A phenylalanine on one strand of the target, a DUF4252 domain-containing protein from Flavobacterium, offers its aromatic ring to a 63-residue minibinder built from two helices. Every structure and every effect on binding described here is computed rather than measured.

Target sequence: MKKSIVLLLFSVLLMSCNNELTLQKYFVNNTDAPNFMAIDMDPGMLNIDKTKLTADEASALKAFDKINILTFKATEQNKAKFEAERVKVAGILKEKSYDELMKFGSGKDGVAVYSVGEGEHIKEFVIYANKKDNGFAIVRVLGTNMTPNHVMTLMSVLKHSDIKSDQLKSLADFMK

Starting binder sequence: EEKKKKKKKKEELEEEMEEKFKEFFELFEKLFDASDDEDPIEVVLEFIEAALAMLALFLRFKQ

That ring belongs to target Phe104 and meets the binder's first helix. Each trial alters the incumbent, the best design so far, and its substitutions are carried forward only if predicted binding improves.

## Trial 1: Glu18 to Met

Binder Glu18, which rests against target Phe104, becomes Met. The predicted result is a loss of binding relative to the starting design, which stays. Met18 meets the same ring, so the contacts do not explain the loss.

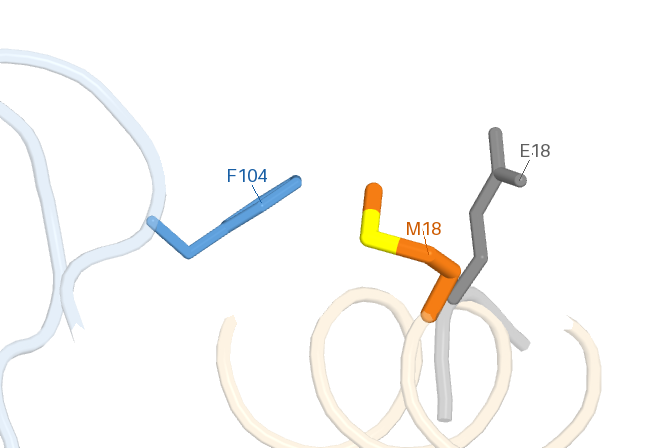
Glu18 to Met beside target Phe104, with the old binder laid onto the new pose, the old side chain gray, the new one orange and the target blue. Throughout, dashed lines are the polar contacts of just the one model drawn; the description keeps to bonds found in a majority of the models.

## Trial 2: Glu49 to Met

In the second helix, binder Glu49, salt-bridged to target Lys159, becomes Met. In short, predicted binding is far better, and this variant becomes the incumbent. Met49 lies against target Met155, Leu158 and Lys159. A flexible nonpolar chain probably suits this largely hydrophobic stretch of helix better than a carboxylate, although contacts also shift elsewhere.

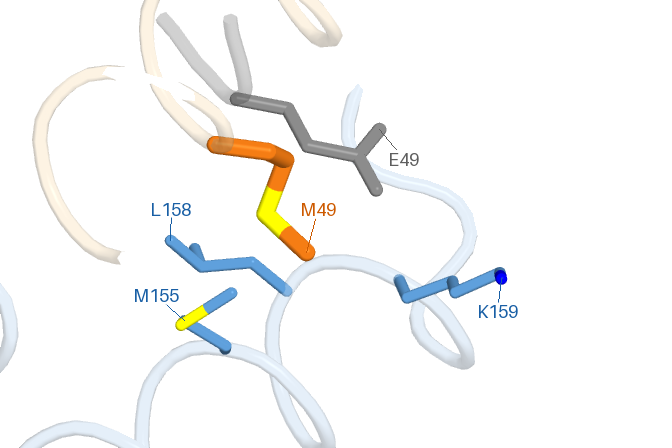
Glu49 to Met with target Met155, Leu158 and Lys159.

## Trial 3: Glu18 to Met

Binder Glu18, still against target Phe104, again becomes Met, now alongside Met49. The variant is predicted to be indistinguishable from the incumbent, which stays. Met18 keeps the ring contact. Comparison with trial 1 suggests that its effect depends on the surrounding design.

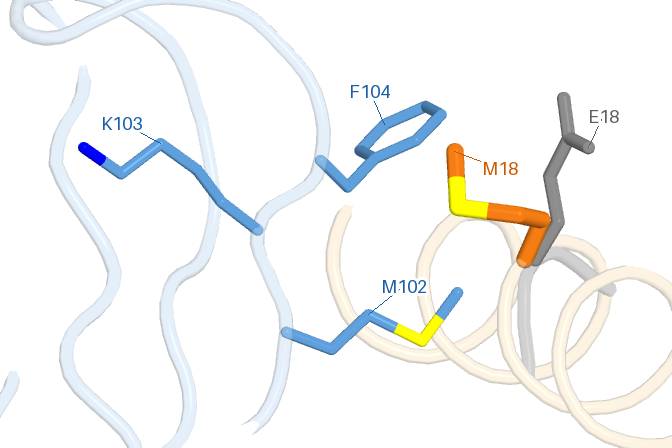
Glu18 to Met with target Met102, Lys103 and Phe104.

## Trial 4: Phe32 to Ile

Binder Phe32, late in the first helix and touching target Asn134, Gly135 and Met175, becomes Ile. The computed result is parity, so Phe32 remains. Ile32 retains Asn134 and Gly135 but loses Met175, suggesting that the aromatic ring is dispensable.

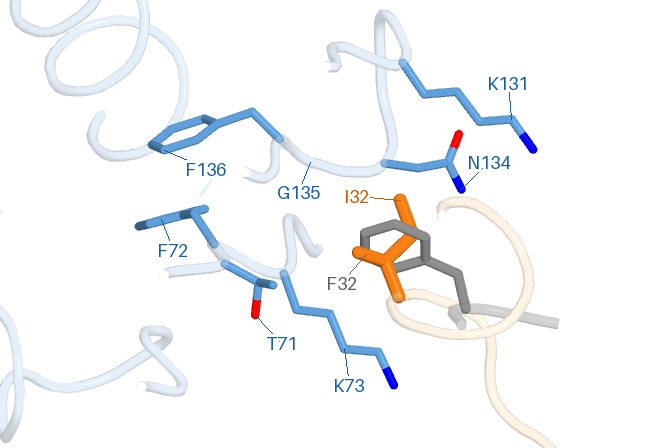
Phe32 to Ile with target residues including Lys73, Asn134 and Gly135.

## Trial 5: Lys62 to Ala

Near the binder's C-terminus, Lys62 becomes Ala. The lysine hydrogen-bonds to the backbone of target Gly119 and leans on Glu120 and Ile122. The prediction is essentially no change, and the incumbent stands. Ala62 only grazes Glu120, so the lysine's contacts probably contribute little.

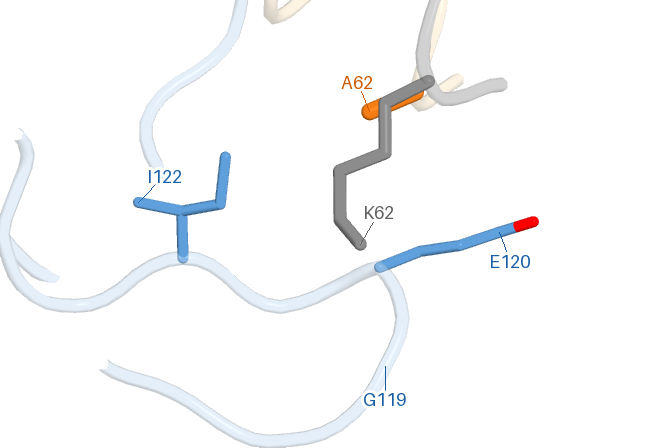
Lys62 to Ala with target Gly119, Glu120 and Ile122.

## Trial 6: Glu29 to Asp

First-helix Glu29, which lies along target Lys131 and forms a salt bridge with it, becomes Asp. Binding is expected to be looser, so Glu29 stays. Asp29 keeps the bridge and hydrogen-bonds to target Asn134, but no longer nestles against the lysine. Glutamate's extra methylene may supply useful packing.

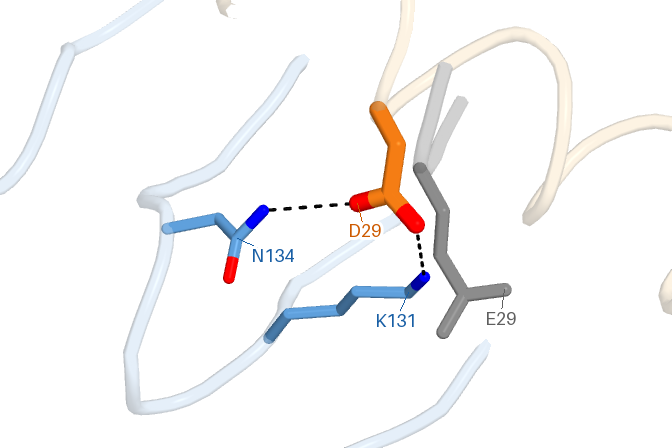
Glu29 to Asp with target Lys131 and Asn134.

## Trial 7: Positions 28, 48, 53 and 56

The binder takes Phe28 to Tyr, Ile48 to Val, Ala53 to Pro and Ala56 to Asn. On the target, Phe28 covers Ala129 through Lys131, Phe136 and Ala137; Ile48 meets Ile69; Ala53 grazes Met155; and Ala56 touches Val151 and Met152.

The result is a large predicted loss, and the set is discarded. Tyr28 and Asn56 gain hydrogen bonds to the target backbone, but Tyr28 covers less of its patch and Val48 scarcely reaches its neighbors. Proline may also strain the second helix. No single cause is isolated.

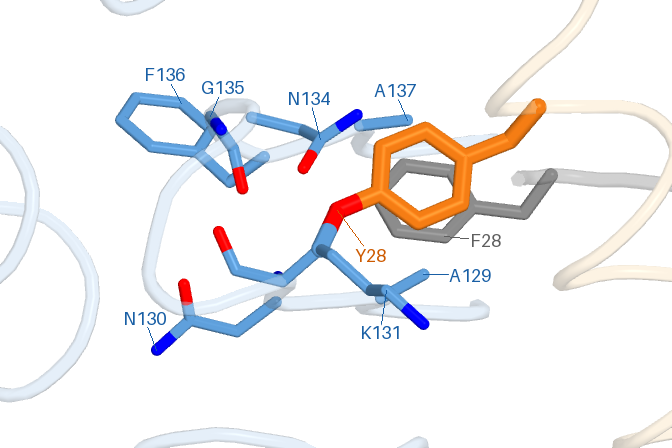
Phe28 to Tyr with target residues including Lys131, Gly135 and Ala137.

## Trial 8: Met17 to Glu

First-helix Met17, in contact with target Met102, becomes Glu. Put briefly, modelled binding is far worse, and Met17 stays. Glu17 finds no lasting partner, and binder Leu13 and Glu14 also lose Met102. A charge probably fits poorly against this nonpolar side chain.

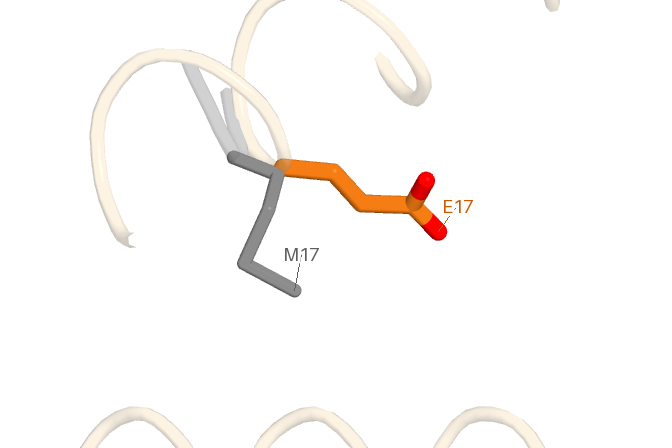
Met17 to Glu, with the old binder laid onto the new pose and no target residue close enough to draw.

## Trial 9: Positions 18, 21, 32 and 41

The binder takes Glu18 to Met, Phe21 to Met, Phe32 to Leu and Ile41 to Met. On the target, Glu18 touches Phe104; Phe21 meets Phe104 and Val111; Phe32 reaches Asn134, Gly135 and Met175; and Ile41 meets Leu168 and Lys169.

The variant is predicted to bind more tightly and becomes the incumbent. Among target residues, Met18 adds Met102; Met21 adds Met102, Lys103 and Val113; and binder Met41 adds Ala172. Leu32 loses Met175 but makes a backbone hydrogen bond to target Lys73. Flexible methionines may follow the surface more closely, though no substitution can be credited alone.

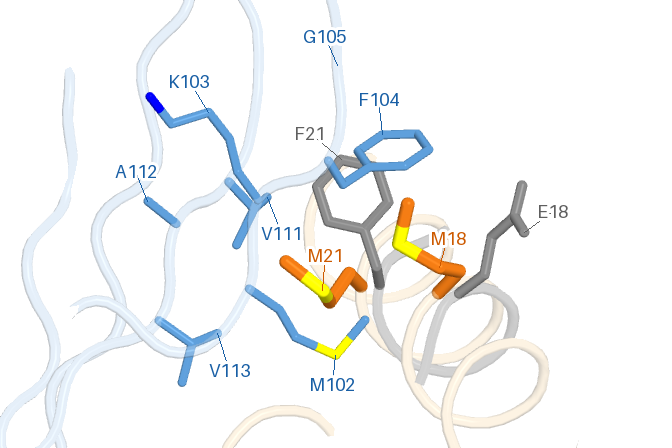
Phe21 to Met and Glu18 to Met with target residues including Met102, Phe104, Val111 and Val113.

## Trial 10: Ala51 to Ser

Second-helix Ala51, just within reach of target Phe125, Ile127 and Val139, becomes Ser. Predicted binding is level with the incumbent, which stays. Ser51 makes the same faint contacts, so there seems to be room for a hydroxyl but no reward for it.

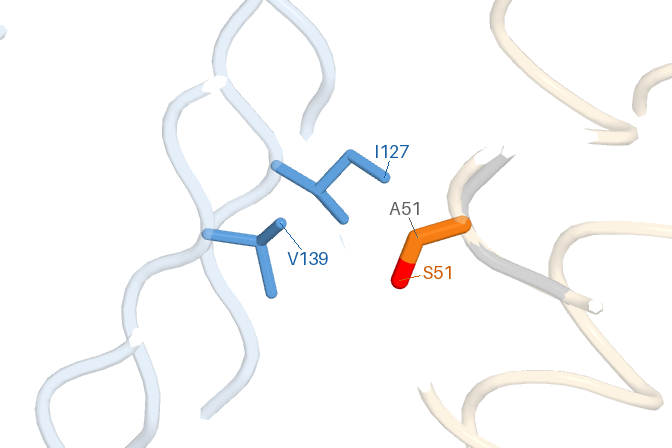
Ala51 to Ser with target Ile127 and Val139.

## Trial 11: Phe58 to Trp

Second-helix Phe58, seated among target Leu101, Ser115, Ile122 and Phe125, becomes Trp. No real change is expected, and Phe58 remains. Trp58 keeps these partners except Ser115, suggesting that the larger ring does much the same job.

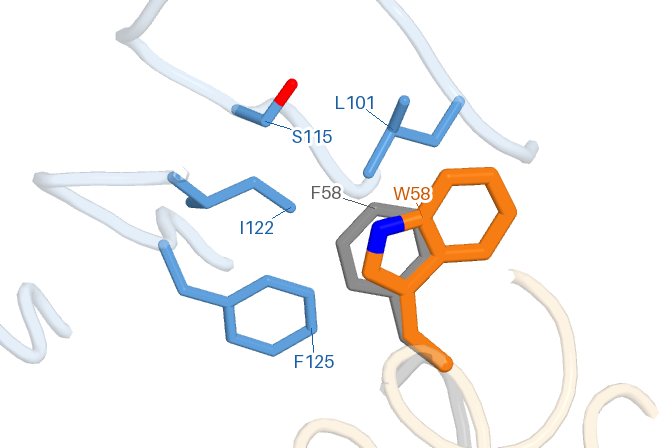
Phe58 to Trp with target Leu101, Ser115, Ile122 and Phe125.

## Trial 12: Positions 17, 32, 44 and 47

The binder takes Met17 to Phe, Leu32 to Glu, Val44 to Trp and Phe47 to Lys. On the target, Met17 touches Met102; Leu32 meets Lys73, Asn134 and Gly135; Val44 fits against Leu168, Leu171 and Ala172; and Phe47 covers Ile69 and Val139.

Predicted binding is far looser, and the incumbent stands. The variant cannot be reliably placed on the target, so its contacts are unknown. Crowding by Trp44 and burial of charged Lys47 are plausible causes.

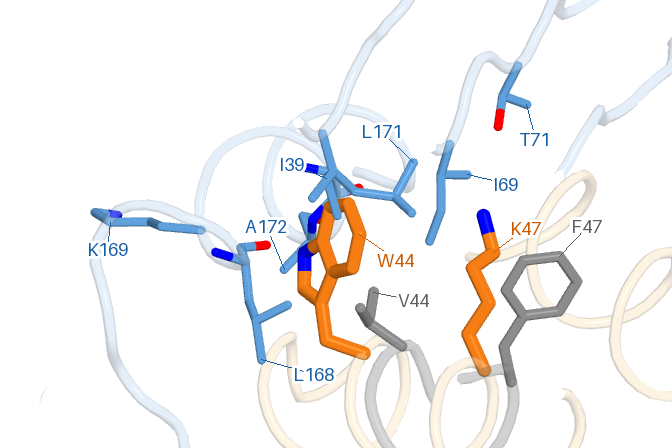
Val44 to Trp and Phe47 to Lys, laid onto the earlier design's pose, with target residues including Ile69, Leu168 and Leu171.

## Trial 13: Phe28 to Leu

First-helix Phe28, spanning target Ala129 through Lys131 and Gly135 through Ala137, becomes Leu. The outcome is a predicted loss, so Phe28 stays. Leu28 keeps most partners but gives up Gly135. A broad, flat ring probably covers these strands better than a branched chain.

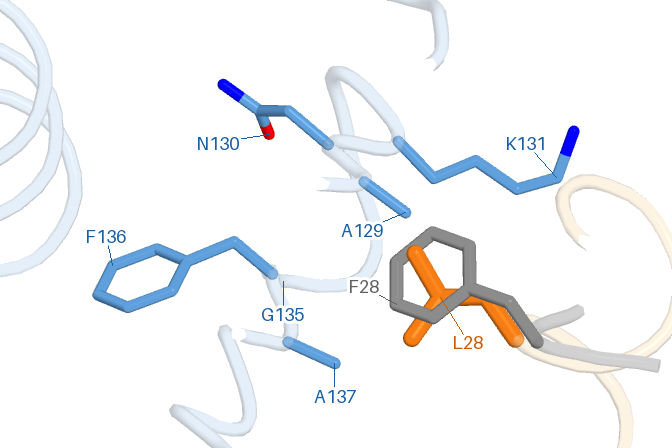
Phe28 to Leu with target Ala129 through Lys131 and Gly135 through Ala137.

## Trial 14: Positions 29, 31, 42 and 54

The binder takes Glu29 to Tyr, Leu31 to Phe, Glu42 to Ile and Met54 to Leu. On the target, Glu29 pairs with Lys131; Leu31 touches Leu171 and Met175; and Met54 meets Phe125 and Ile127. Glu42 has no stable partner.

Overall, predicted binding is worse, and none is kept. Tyr29 touches target Lys131 and Asn134 without a salt bridge, while Phe31 exchanges target Leu171 for Met37 and Thr71. Contacts at positions 42 and 54 are unchanged. The lost charge pair may matter, but its effect is not isolated.

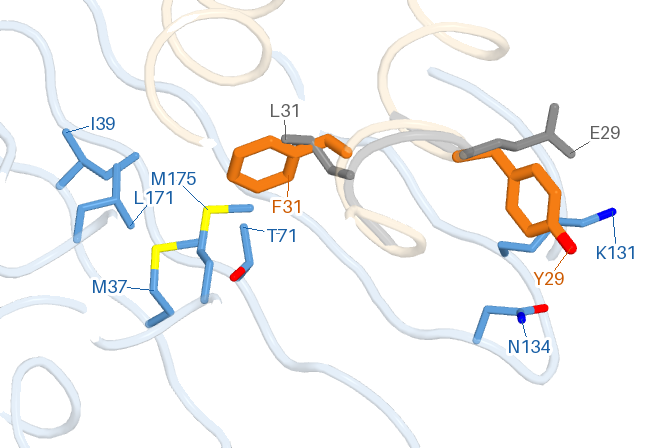
Leu31 to Phe and Glu29 to Tyr with target residues including Met37, Thr71, Lys131 and Met175.

## Trial 15: Positions 17, 25, 30 and 49

The binder takes Met17 to Val, Phe25 to His, Lys30 to Val and Met49 to Tyr. On the target, Met17 touches Met102; Phe25 covers Phe104 and Asp109 through Val111; Lys30 brushes Met175; and Met49 meets Met155, Leu158 and Lys159.

The variant is modelled as looser than the incumbent and is dropped. Val17 retains its partner, Val30 has none, and His25 and Tyr49 gain hydrogen bonds, though Tyr49 loses target Met155. The new bonds may not repay the cost of burying polar groups, but any of the substitutions could contribute.

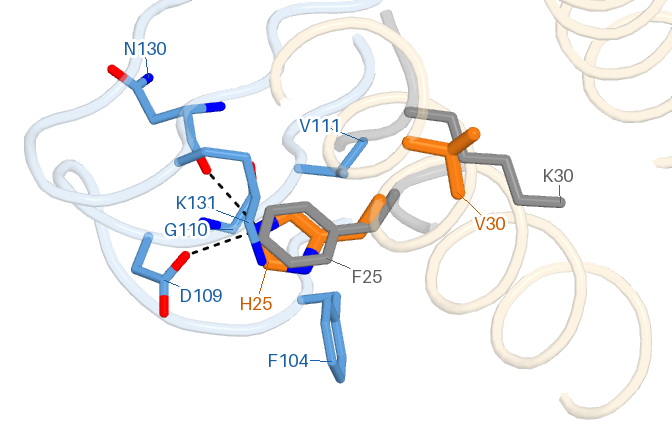
Phe25 to His and Lys30 to Val with target residues including Phe104, Asp109, Gly110 and Asn130.

## Trial 16: Ala34 to Leu

In the loop between the binder's helices, Ala34, which brushes target Met175, becomes Leu. Predicted binding is about unchanged, so Ala34 stays. Leu34 settles against target Met175 and Lys176, but losses elsewhere, including the hydrogen bond to target Lys73, may offset this.

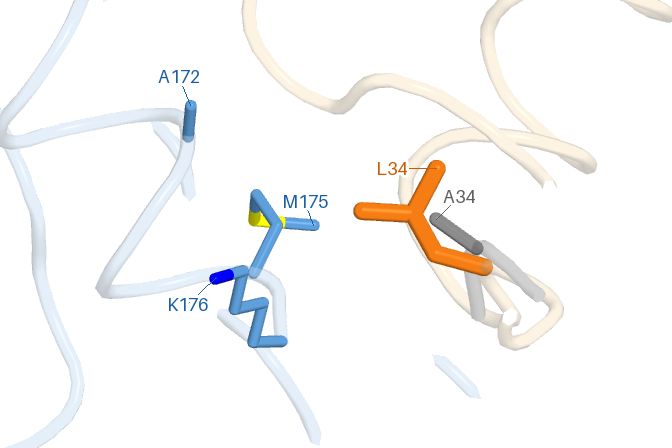
Ala34 to Leu with target Ala172, Met175 and Lys176.

## Trial 17: Positions 14, 24, 30 and 58

The binder takes Glu14 to Asp, Phe24 to Tyr, Lys30 to Ile and Phe58 to Met. On the target, Glu14 grazes Met102; Phe24 covers Val111, Ile127 and Val139; Lys30 brushes Met175; and Phe58 meets Leu101, Ser115, Ile122 and Phe125.

Binding is expected to be far looser, and the incumbent stands. Asp14, Tyr24 and Ile30 hold no lasting contacts, while Met58 trades target Ser115 and Ile122 for Val113. A tyrosine hydroxyl facing a nonpolar patch is a plausible but unproven cause.

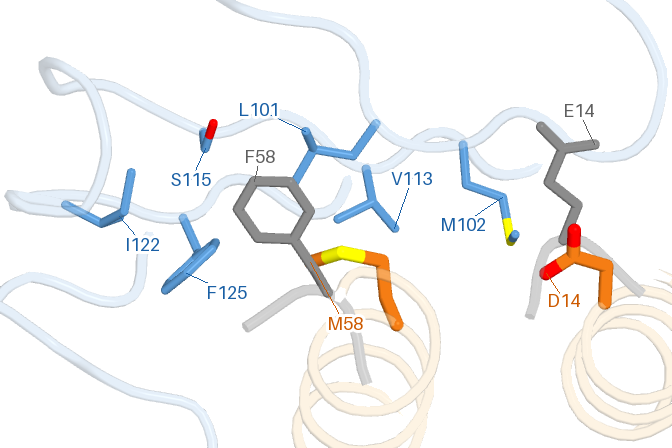
Phe58 to Met and Glu14 to Asp with target residues including Leu101, Met102, Val113 and Phe125.

## What the target favors

The best design comes from trial 9 and is predicted to bind far better than the start. It carries Glu18 to Met, Phe21 to Met, Phe32 to Leu, Ile41 to Met and Glu49 to Met.

Final binder sequence: EEKKKKKKKKEELEEEMMEKMKEFFELFEKLLDASDDEDPMEVVLEFIMAALAMLALFLRFKQ

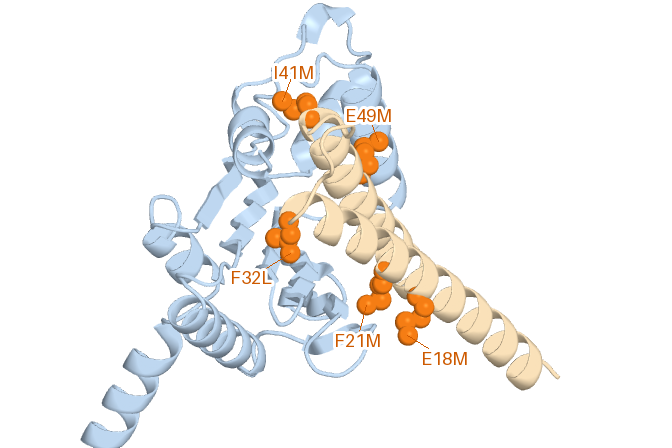
The final complex, with the target pale blue, the binder pale orange and side chains that differ from the start as orange spheres.

The predictions favor a broad hydrophobic face across both binder helices. The clearest preferences are Met49 against target Met155 and Leu158, nonpolar Met17 beside target Met102, flat Phe28 over the strands around target Ala129, and the long acidic chain of Glu29 at target Lys131. Methionines at binder positions 18, 21 and 41, with Leu32, are supported only as a group. Contacts and combined substitutions also suggest keeping phenylalanine at binder positions 24, 25 and 47, and aliphatic side chains at 44 and 48.

Binder positions 32, 34, 51, 58 and 62 tolerate the single substitutions tried, without predicted gain. The predictions argue against a negative charge at position 17 or a shorter side chain at 28 or 29 and, less certainly, against polar groups on the hydrophobic face, bulk at 44 and proline within a helix. Added hydrogen bonds do not reliably make up for lost nonpolar packing.